Q: The target is the enamine deaminase RidA from Alphaproteobacteria, and the binder is a nanobody. How does the starting design sit on it?

Target sequence: MPLSRGVAAGGFIFVSGQLGFGPDGELVEGGVSVQTQKTLLNIEAILQQAGATLDDVVKVTGWLASETDFPLFNEVYGAFFKFSPPARSMVVSKLLIPGALVELEAVAVCKT

Starting nanobody: EVQLVESGGGLVQAGGSLRLSCVASGIIISTYQLAWYRQPPGNERDWVATIYRDIILYADSVKGRFTVSRDNAKNTLYLQMNSLEPEDTATYYCWDLTSTIWGQGTLVTVSS

Structure prediction before any mutation:
Amino acid sequence: MPLSRGVAAGGFIFVSGQLGFGPDGELVEGGVSVQTQKTLLNIEAILQQAGATLDDVVKVTGWLASETDFPLFNEVYGAFFKFSPPARSMVVSKLLIPGALVELEAVAVCKT
Amino acid sequence: EVQLVESGGGLVQAGGSLRLSCVASGIIISTYQLAWYRQPPGNERDWVATIYRDIILYADSVKGRFTVSRDNAKNTLYLQMNSLEPEDTATYYCWDLTSTIWGQGTLVTVSS
């Protein structure tokens, strides 16, 4: 199966922007806190197909629908990246999926 | 097949305590991302808490009052609710973030 959600190149794994989609293809309930949790778990699932985990992530780029969500987003994010967090860029932007509050993309190093 | 069965709800006075149980089958709770949600009468479901490996997150409205724990030998998730307030009145559900099915839940009523 082609991994349109992730591409390995040059010693890195590039993970496409992920949203807080559950297995039914719907955004999970619980606002930005739960959407952030599921977004990070969706990224990890993609990385695991390439033998990596969130611990291998070196760069995160993120988009929030509202600046007022940043404190709740950041609390959840910090729980997943407690030690040696990746480089990060975050901005506010309109997201393409209705109801989406957060979108994250990631770059990880490949394990040798 | 995954099944999650909640119990332990009841009527309690404000300031009281109650412990909810969620017995799981078809998954091993120590490896799954599990959450407690609640649905107050006539309102949408609200996220309460999540447990995933060593990560435990709480909604602001319950921090310091509610504690999530698990007993891996019994494959059971717990929600210890202390200092209960009338606004905690709701049907409480445990839910894995990979499922599309909600159980019947367990009703907690907090009287003033």
């Amino acid at each position: 199966m082609p991994l349109s959600r992730g591409v390995a190149a040059g010693g890195f794994i590039f993970v496409s922007g992920q949203l807080g989609f559950g297995p039914d293809g719907e955004l999970v309930e619980g606002g930005v806190s739960v959407q952030t949790q599921k977004t990070l778990l969706n990224i990890e699932a993609i990385l695991q197909q390439a033998g990596a985990t969130l611990d291998d992530v070196v760069k995160v780029t993120g988009w929030l629908a509202s600046e007022t969500d940043f404190p709740l987003f950041n609390e959840v994010y910090g729980a997943f990246f407690k030690f040696s967090p990746p480089a990060r860029s975050m901005v506010v932007s309109k997201l393409l999926i209705p109801g989406a509050l957060v979108e994250l993309e990631a770059v990880a190093v490949c394990k040798t | 097949e995954v099944q999650l069965v909640e119990s332990g709800g009841g009527l309690v006075q404000a300031g009281g305590s109650l412990r909810l149980s969620c017995v799981a089958s078809g998954i091993i709770i120590s490896t799954y991302q599990l959450a407690w949600y609640r649905q107050p009468p006539g309102n949408e479901r609200d996220w309460v808490a999540t447990i995933y490996r060593d990560i435990i997150l709480y909604a602001d409205s319950v921090k310091g009052r509610f504690t999530v724990s698990r007993d891996n030998a019994k494959n059971t998730l717990y929600l210890q609710m202390n200092s209960l307030e009338p606004e905690d009145t709701a049907t409480y559900y445990c839910w894995d973030l990979t499922s599309t099915i909600w159980g019947q839940g367990t009703l907690v009523t907090v009287s003033s």

A: It uses both its CDR loops and its framework. Numbering runs sequentially along each chain, without an antibody scheme. In CDR2, T50 hydrogen-bonds to target Q37 and Y52 to target E44, while Y52, I55 and L57 cover a largely hydrophobic helical surface that includes L41, V76, A79 and F80. Q33 in CDR1 also meets target L41, and T100 in CDR3 rests on target D24.

From the framework, W47 lies against target S33 and V34, while Y37 and R45 hold target E29. Binder K63 forms a salt bridge with target E75, although the like charge of binder D60 is nearby. All structures and binding effects here are computed estimates that only experiments could confirm.

Q: What does S99→P do in CDR3?

A: It is predicted to destabilize the complex severely. The serine only grazes target P23, yet with proline the nanobody has no reliable placement. Proline restricts the backbone and removes an amide hydrogen, which may disturb the loop's shape. The starting design remains the reference, the best so far, against which each variant is compared.

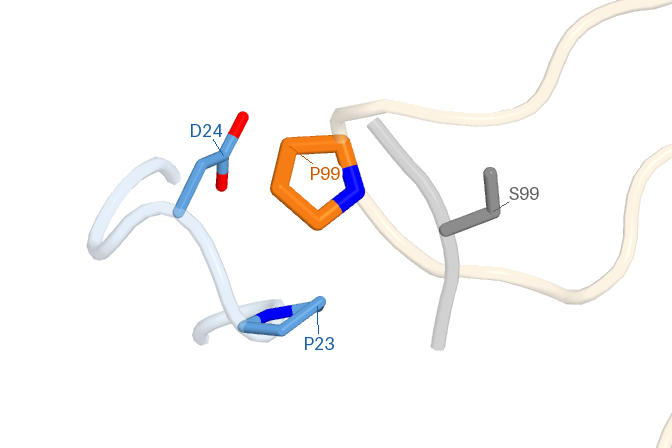
S99→P overlaid on the earlier pose near target P23 and D24, with the old side chain gray, the new one orange and target residues blue. Each close-up shows one of several predicted models, with close polar atoms joined by dashes; only those that persist from model to model count as bonds in the text.

Q: And T100→R, next along the loop?

A: This mutation is predicted to impair binding sharply and is discarded. Threonine rests against target D24, whereas the arginine variant finds no dependable pose. A positive charge might seem suited to an aspartate, but there may be too little room for so long a side chain.

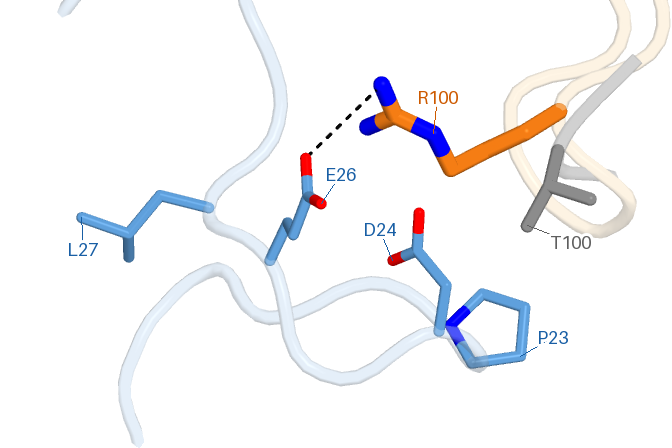
T100→R with target P23, D24, E26 and L27.

Q: How does T98→S fare, also in CDR3?

A: It is predicted to leave binding essentially unchanged. Both residues merely brush target P23 and K38, so threonine's extra methyl group seems to contribute little. The reference keeps T98.

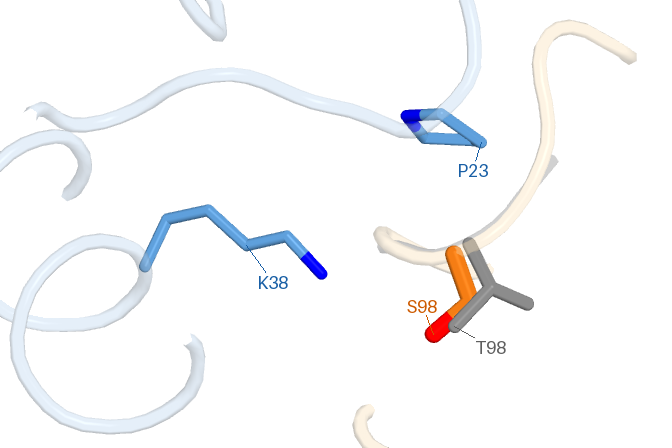
T98→S with target P23 and K38.

Q: What about D54→Q in CDR2?

A: Binding is predicted to diminish, so D54 stays. The aspartate makes glancing contact with target K82, while glutamine has no lasting partner. Even a loosely placed negative charge can attract a lysine, and a neutral amide probably gives up that attraction.

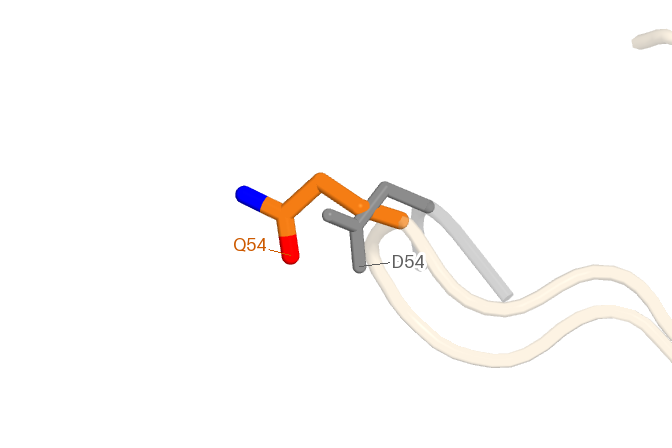
D54→Q, with no target residue close enough to be drawn.

Q: What happens with L97→M in CDR3?

A: It is predicted to stabilize the complex, and this variant becomes the reference. Leucine only skims target P23, V34, Q37 and K38. With methionine, the position gains a backbone hydrogen bond with target K38, and binder W95 comes to rest on target V28. The flexible, unbranched side chain may let the loop settle closer.

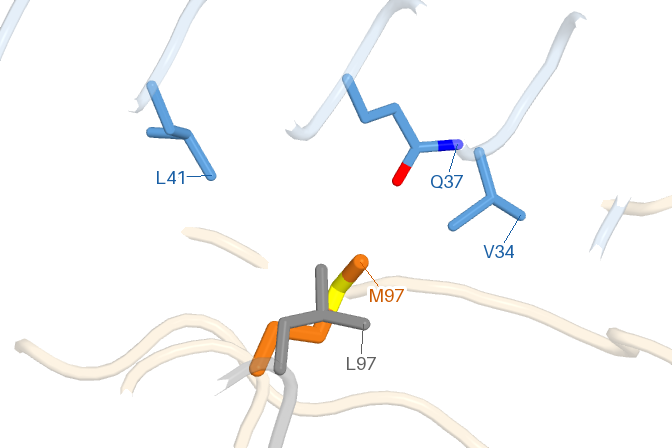
L97→M with target V34, Q37 and L41.

Q: With M97 in place, what does S99→N do?

A: No appreciable change in binding is predicted. Asparagine, like serine, just grazes target P23. Elsewhere, binder Q33 gains a hydrogen bond to target Q37, but it brings no evident benefit, and the mutation is not kept.

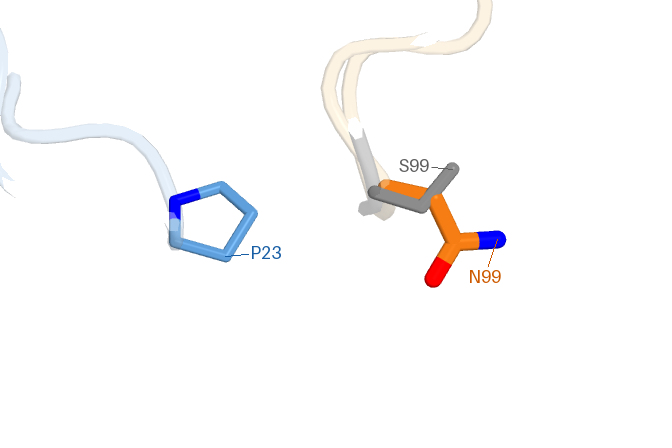
S99→N with target P23.

Q: How about T50→I in CDR2?

A: It is predicted to destabilize the complex greatly, so T50 stays. Threonine both lies against target Q37 and hydrogen-bonds to it, while the isoleucine variant cannot be placed with confidence. Isoleucine is similarly branched but larger and has no hydroxyl, so it probably crowds the glutamine while depriving it of a polar partner.

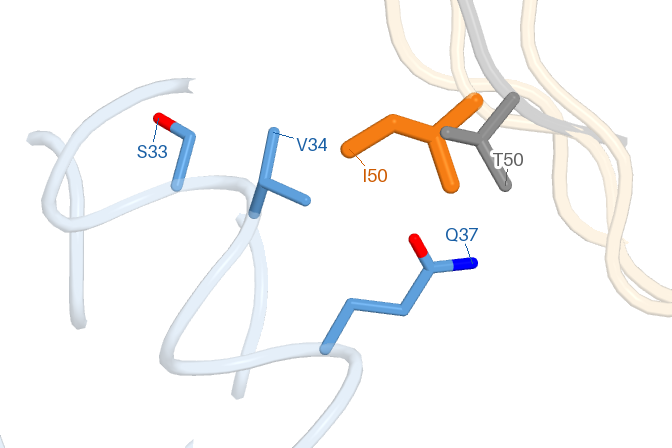
T50→I with target S33, V34 and Q37.

Q: What comes of T100→G in CDR3?

A: This change is predicted to improve binding and joins M97 in the reference. In the preceding design, threonine sits against target P23 and D24; glycine keeps only a light touch on P23. Lost contact does not itself explain a gain. Together with the arginine result, though, it suggests that a side chain here gets in the way, or that the loop benefits from glycine's backbone freedom.

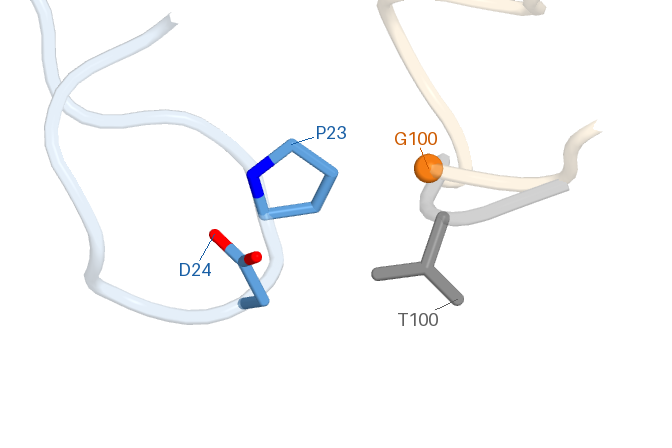
T100→G with target P23 and D24.

Q: And the neighboring mutation S99→G?

A: Binding is predicted to stay about level. The faint contact with target P23 persists, and although binder M97 loses its packing against target K38, there is no clear cost. The serine side chain appears dispensable, but the reference retains it.

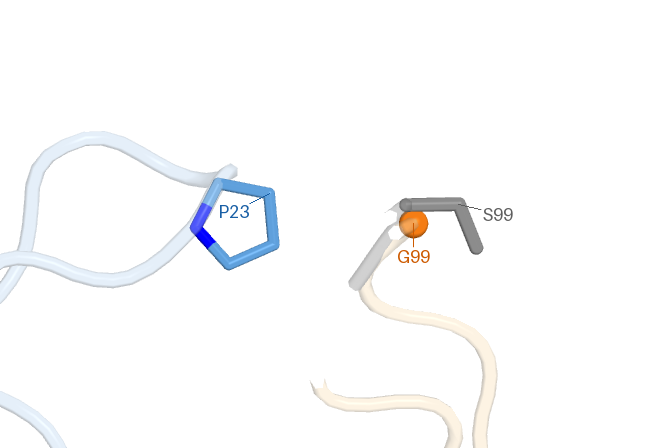
S99→G with target P23.

Q: What does I55→G do in CDR2?

A: It is predicted to diminish binding and is set aside. Isoleucine covers target A79 and F80, whereas glycine makes no persistent contact. Binder M97 picks up target L41, but that apparently cannot make up for uncovering this hydrophobic patch.

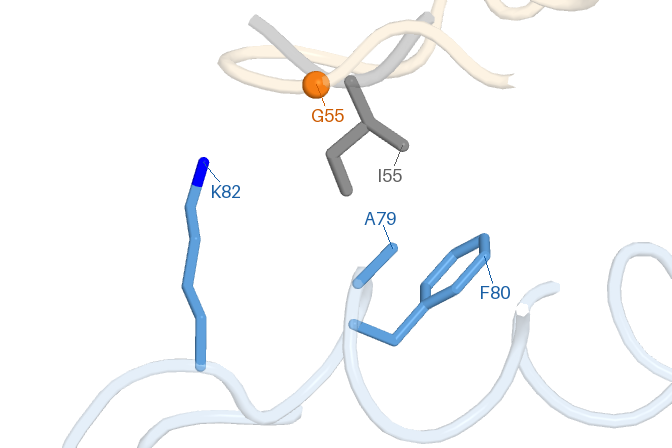
I55→G with target A79, F80 and K82.

Q: Back at position 50, how does T50→L fare?

A: The mutation is predicted to impair binding heavily. Leucine lies against target V34 and Q37, but threonine's hydrogen bond to Q37 is gone, as is the backbone hydrogen bond between binder M97 and target K38. Both larger hydrophobic replacements suggest that this site needs a small polar residue, and T50 stays.

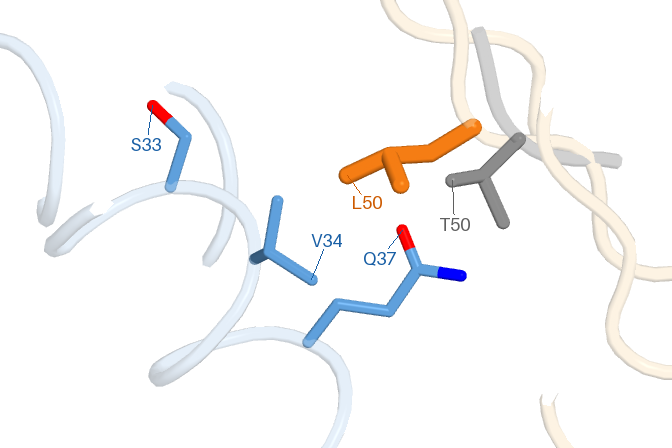
T50→L with target S33, V34 and Q37.

Q: What about I55→F?

A: It is predicted to destabilize the complex markedly, leaving I55 in place. Phenylalanine meets the same target residues as isoleucine, A79 and F80, so the contacts alone do not explain the loss. A bulky, flat ring may fit this patch less well than a branched aliphatic chain.

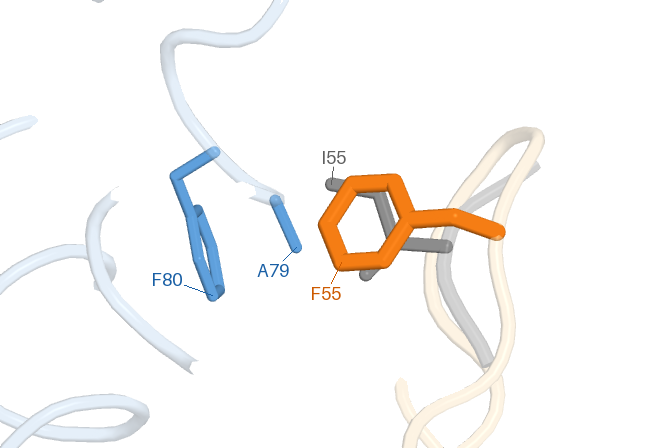
I55→F with target A79 and F80.

Q: What happens when R53→Y and L57→Q in CDR2 are combined with S99→W and G100→R in CDR3?

A: Together they are predicted to diminish binding drastically, and none is kept. In the reference, L57 sits against target Q37 and V76, R53 brushes target E44, and S99 and G100 brush target P23. The variant has no trustworthy pose. Arginine at 100 was already unfavorable alone, but lost charge at 53, lost hydrophobic contact at 57 or added bulk at 99 could also contribute.

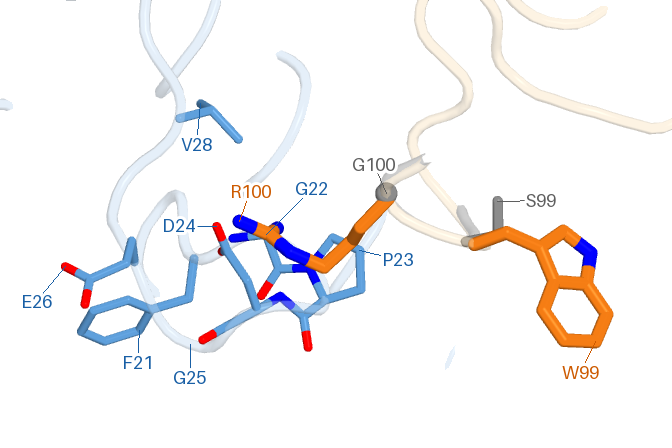
G100→R and S99→W overlaid on the earlier pose, near target residues including F21, P23, D24 and E26.

Q: What does T31→R do in CDR1?

A: It is predicted to have little effect on binding. Neither side chain keeps contact with the target, so the added charge has no apparent partner. The reference is unchanged.

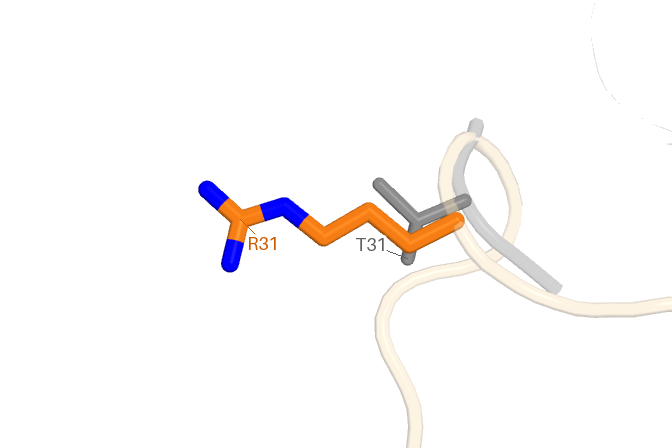
T31→R, with no target residue close enough to be drawn.

Q: And Q33→A in the same loop?

A: This one is predicted to boost binding, and A33 enters the reference alongside M97 and G100. Alanine still meets target L41, as glutamine does, while binder M97 shifts its packing from target K38 to L41. Replacing a long polar side chain with a methyl group may give the leucine a more hydrophobic setting and make room for the methionine.

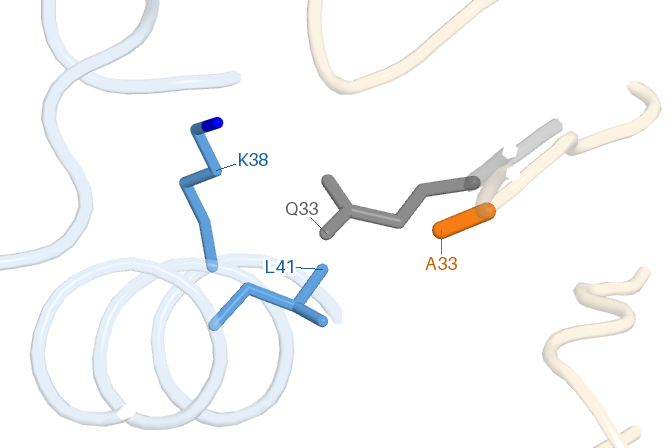
Q33→A with target K38 and L41.

Q: How does S99→K fare in CDR3?

A: Predicted binding is about the same, so S99 remains. Lysine makes only the same slight contact with target P23. With asparagine and glycine also tolerated, proline's effect looks more like a backbone problem than the loss of a useful side chain.

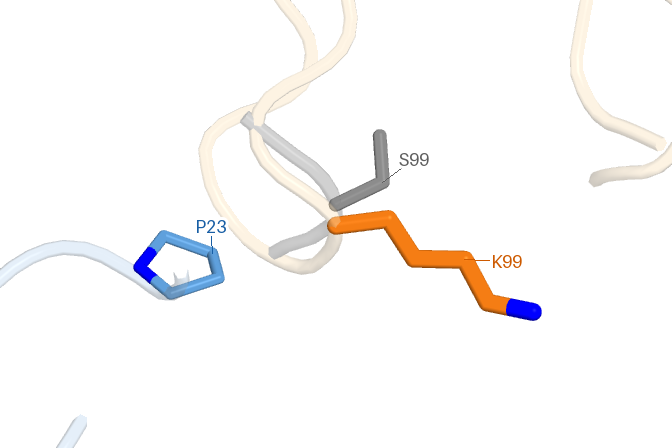
S99→K with target P23.

Q: What about I55→D in CDR2?

A: It is predicted to impair binding and is not adopted. Aspartate gives up isoleucine's contacts with target A79 and F80, instead lying against target K82 and forming a salt bridge with it. Binder W47 also gains contact with target Q37. An ion pair near the surface competes with water, so it probably returns less than the hydrophobic packing it replaces.

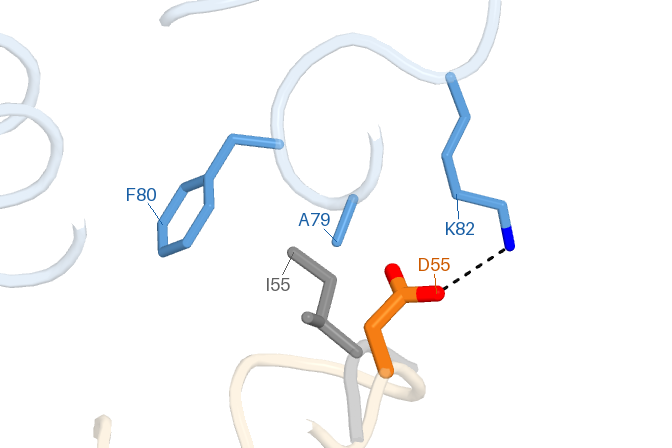
I55→D with target A79, F80 and K82.

Q: What comes of combining T31→E and Y32→H in CDR1, I56→L in CDR2 and T98→F in CDR3?

A: The combination is predicted to stabilize the complex and becomes the reference. Positions 31, 32 and 56 have no sustained target contact before or after. At 98, threonine's light touch on target P23 and K38 gives way to phenylalanine resting against target L41. Elsewhere, binder W47 gains packing with target Q37, binder Y52 with target E44, and binder D54 forms a backbone hydrogen bond with target K82. Extra hydrophobic cover for L41 is a plausible contributor, but no variant isolates any of these mutations, and the others could act through loop shape.

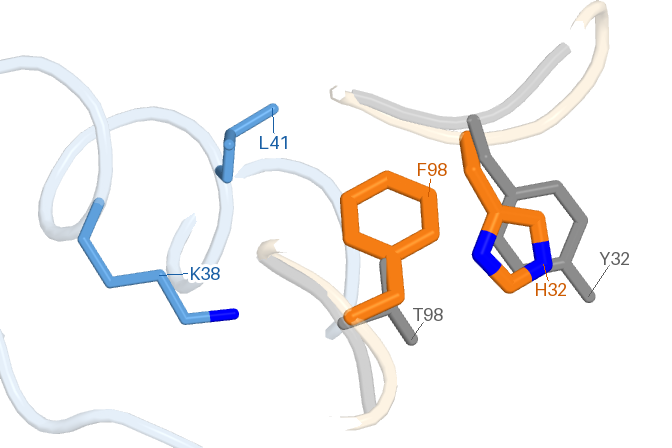
T98→F and Y32→H with target K38 and L41.

Q: Which design comes out best overall?

A: That last variant, which carries T31→E, Y32→H, Q33→A, I56→L, L97→M, T98→F and T100→G. It is predicted to improve binding greatly over the start, and its interface is modelled with confidence.

Final nanobody: EVQLVESGGGLVQAGGSLRLSCVASGIIISEHALAWYRQPPGNERDWVATIYRDILLYADSVKGRFTVSRDNAKNTLYLQMNSLEPEDTATYYCWDMFSGIWGQGTLVTVSS

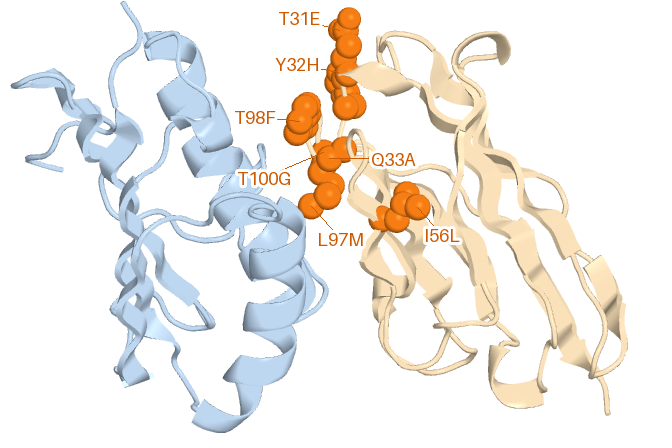
The whole final complex, with the target pale blue, the binder pale orange and side chains that differ from the start as orange spheres.

Q: What does this target want from a binder?

A: The predictions favor hydrophobic cover for its helices, with well-placed polar partners. Target L41 is met by binder Y52, M97 and F98, with a small alanine preferred to glutamine at binder position 33. Target A79 and F80 suit the branched aliphatic I55, beside L57 on target V76. Target Q37 favors the small, hydrogen-bonding T50, and target K38 shares a backbone hydrogen bond with M97.

Around these, binder D54 offers a negative charge to target K82, and binder R53 pairs with target E44 in the final model. Binder W95 covers target V28. The framework contacts persist, with Y37 and R45 on target E29, W47 on target S33, V34 and Q37, and K63 on target E75, though no variant tests them directly.

In CDR3, the predictions favor glycine at 100 and tolerate several residues at 99. They argue against proline at 99, arginine at 100, larger hydrophobic residues at 50, a neutral amide at 54, and stripping, enlarging or charging the side chain at 55.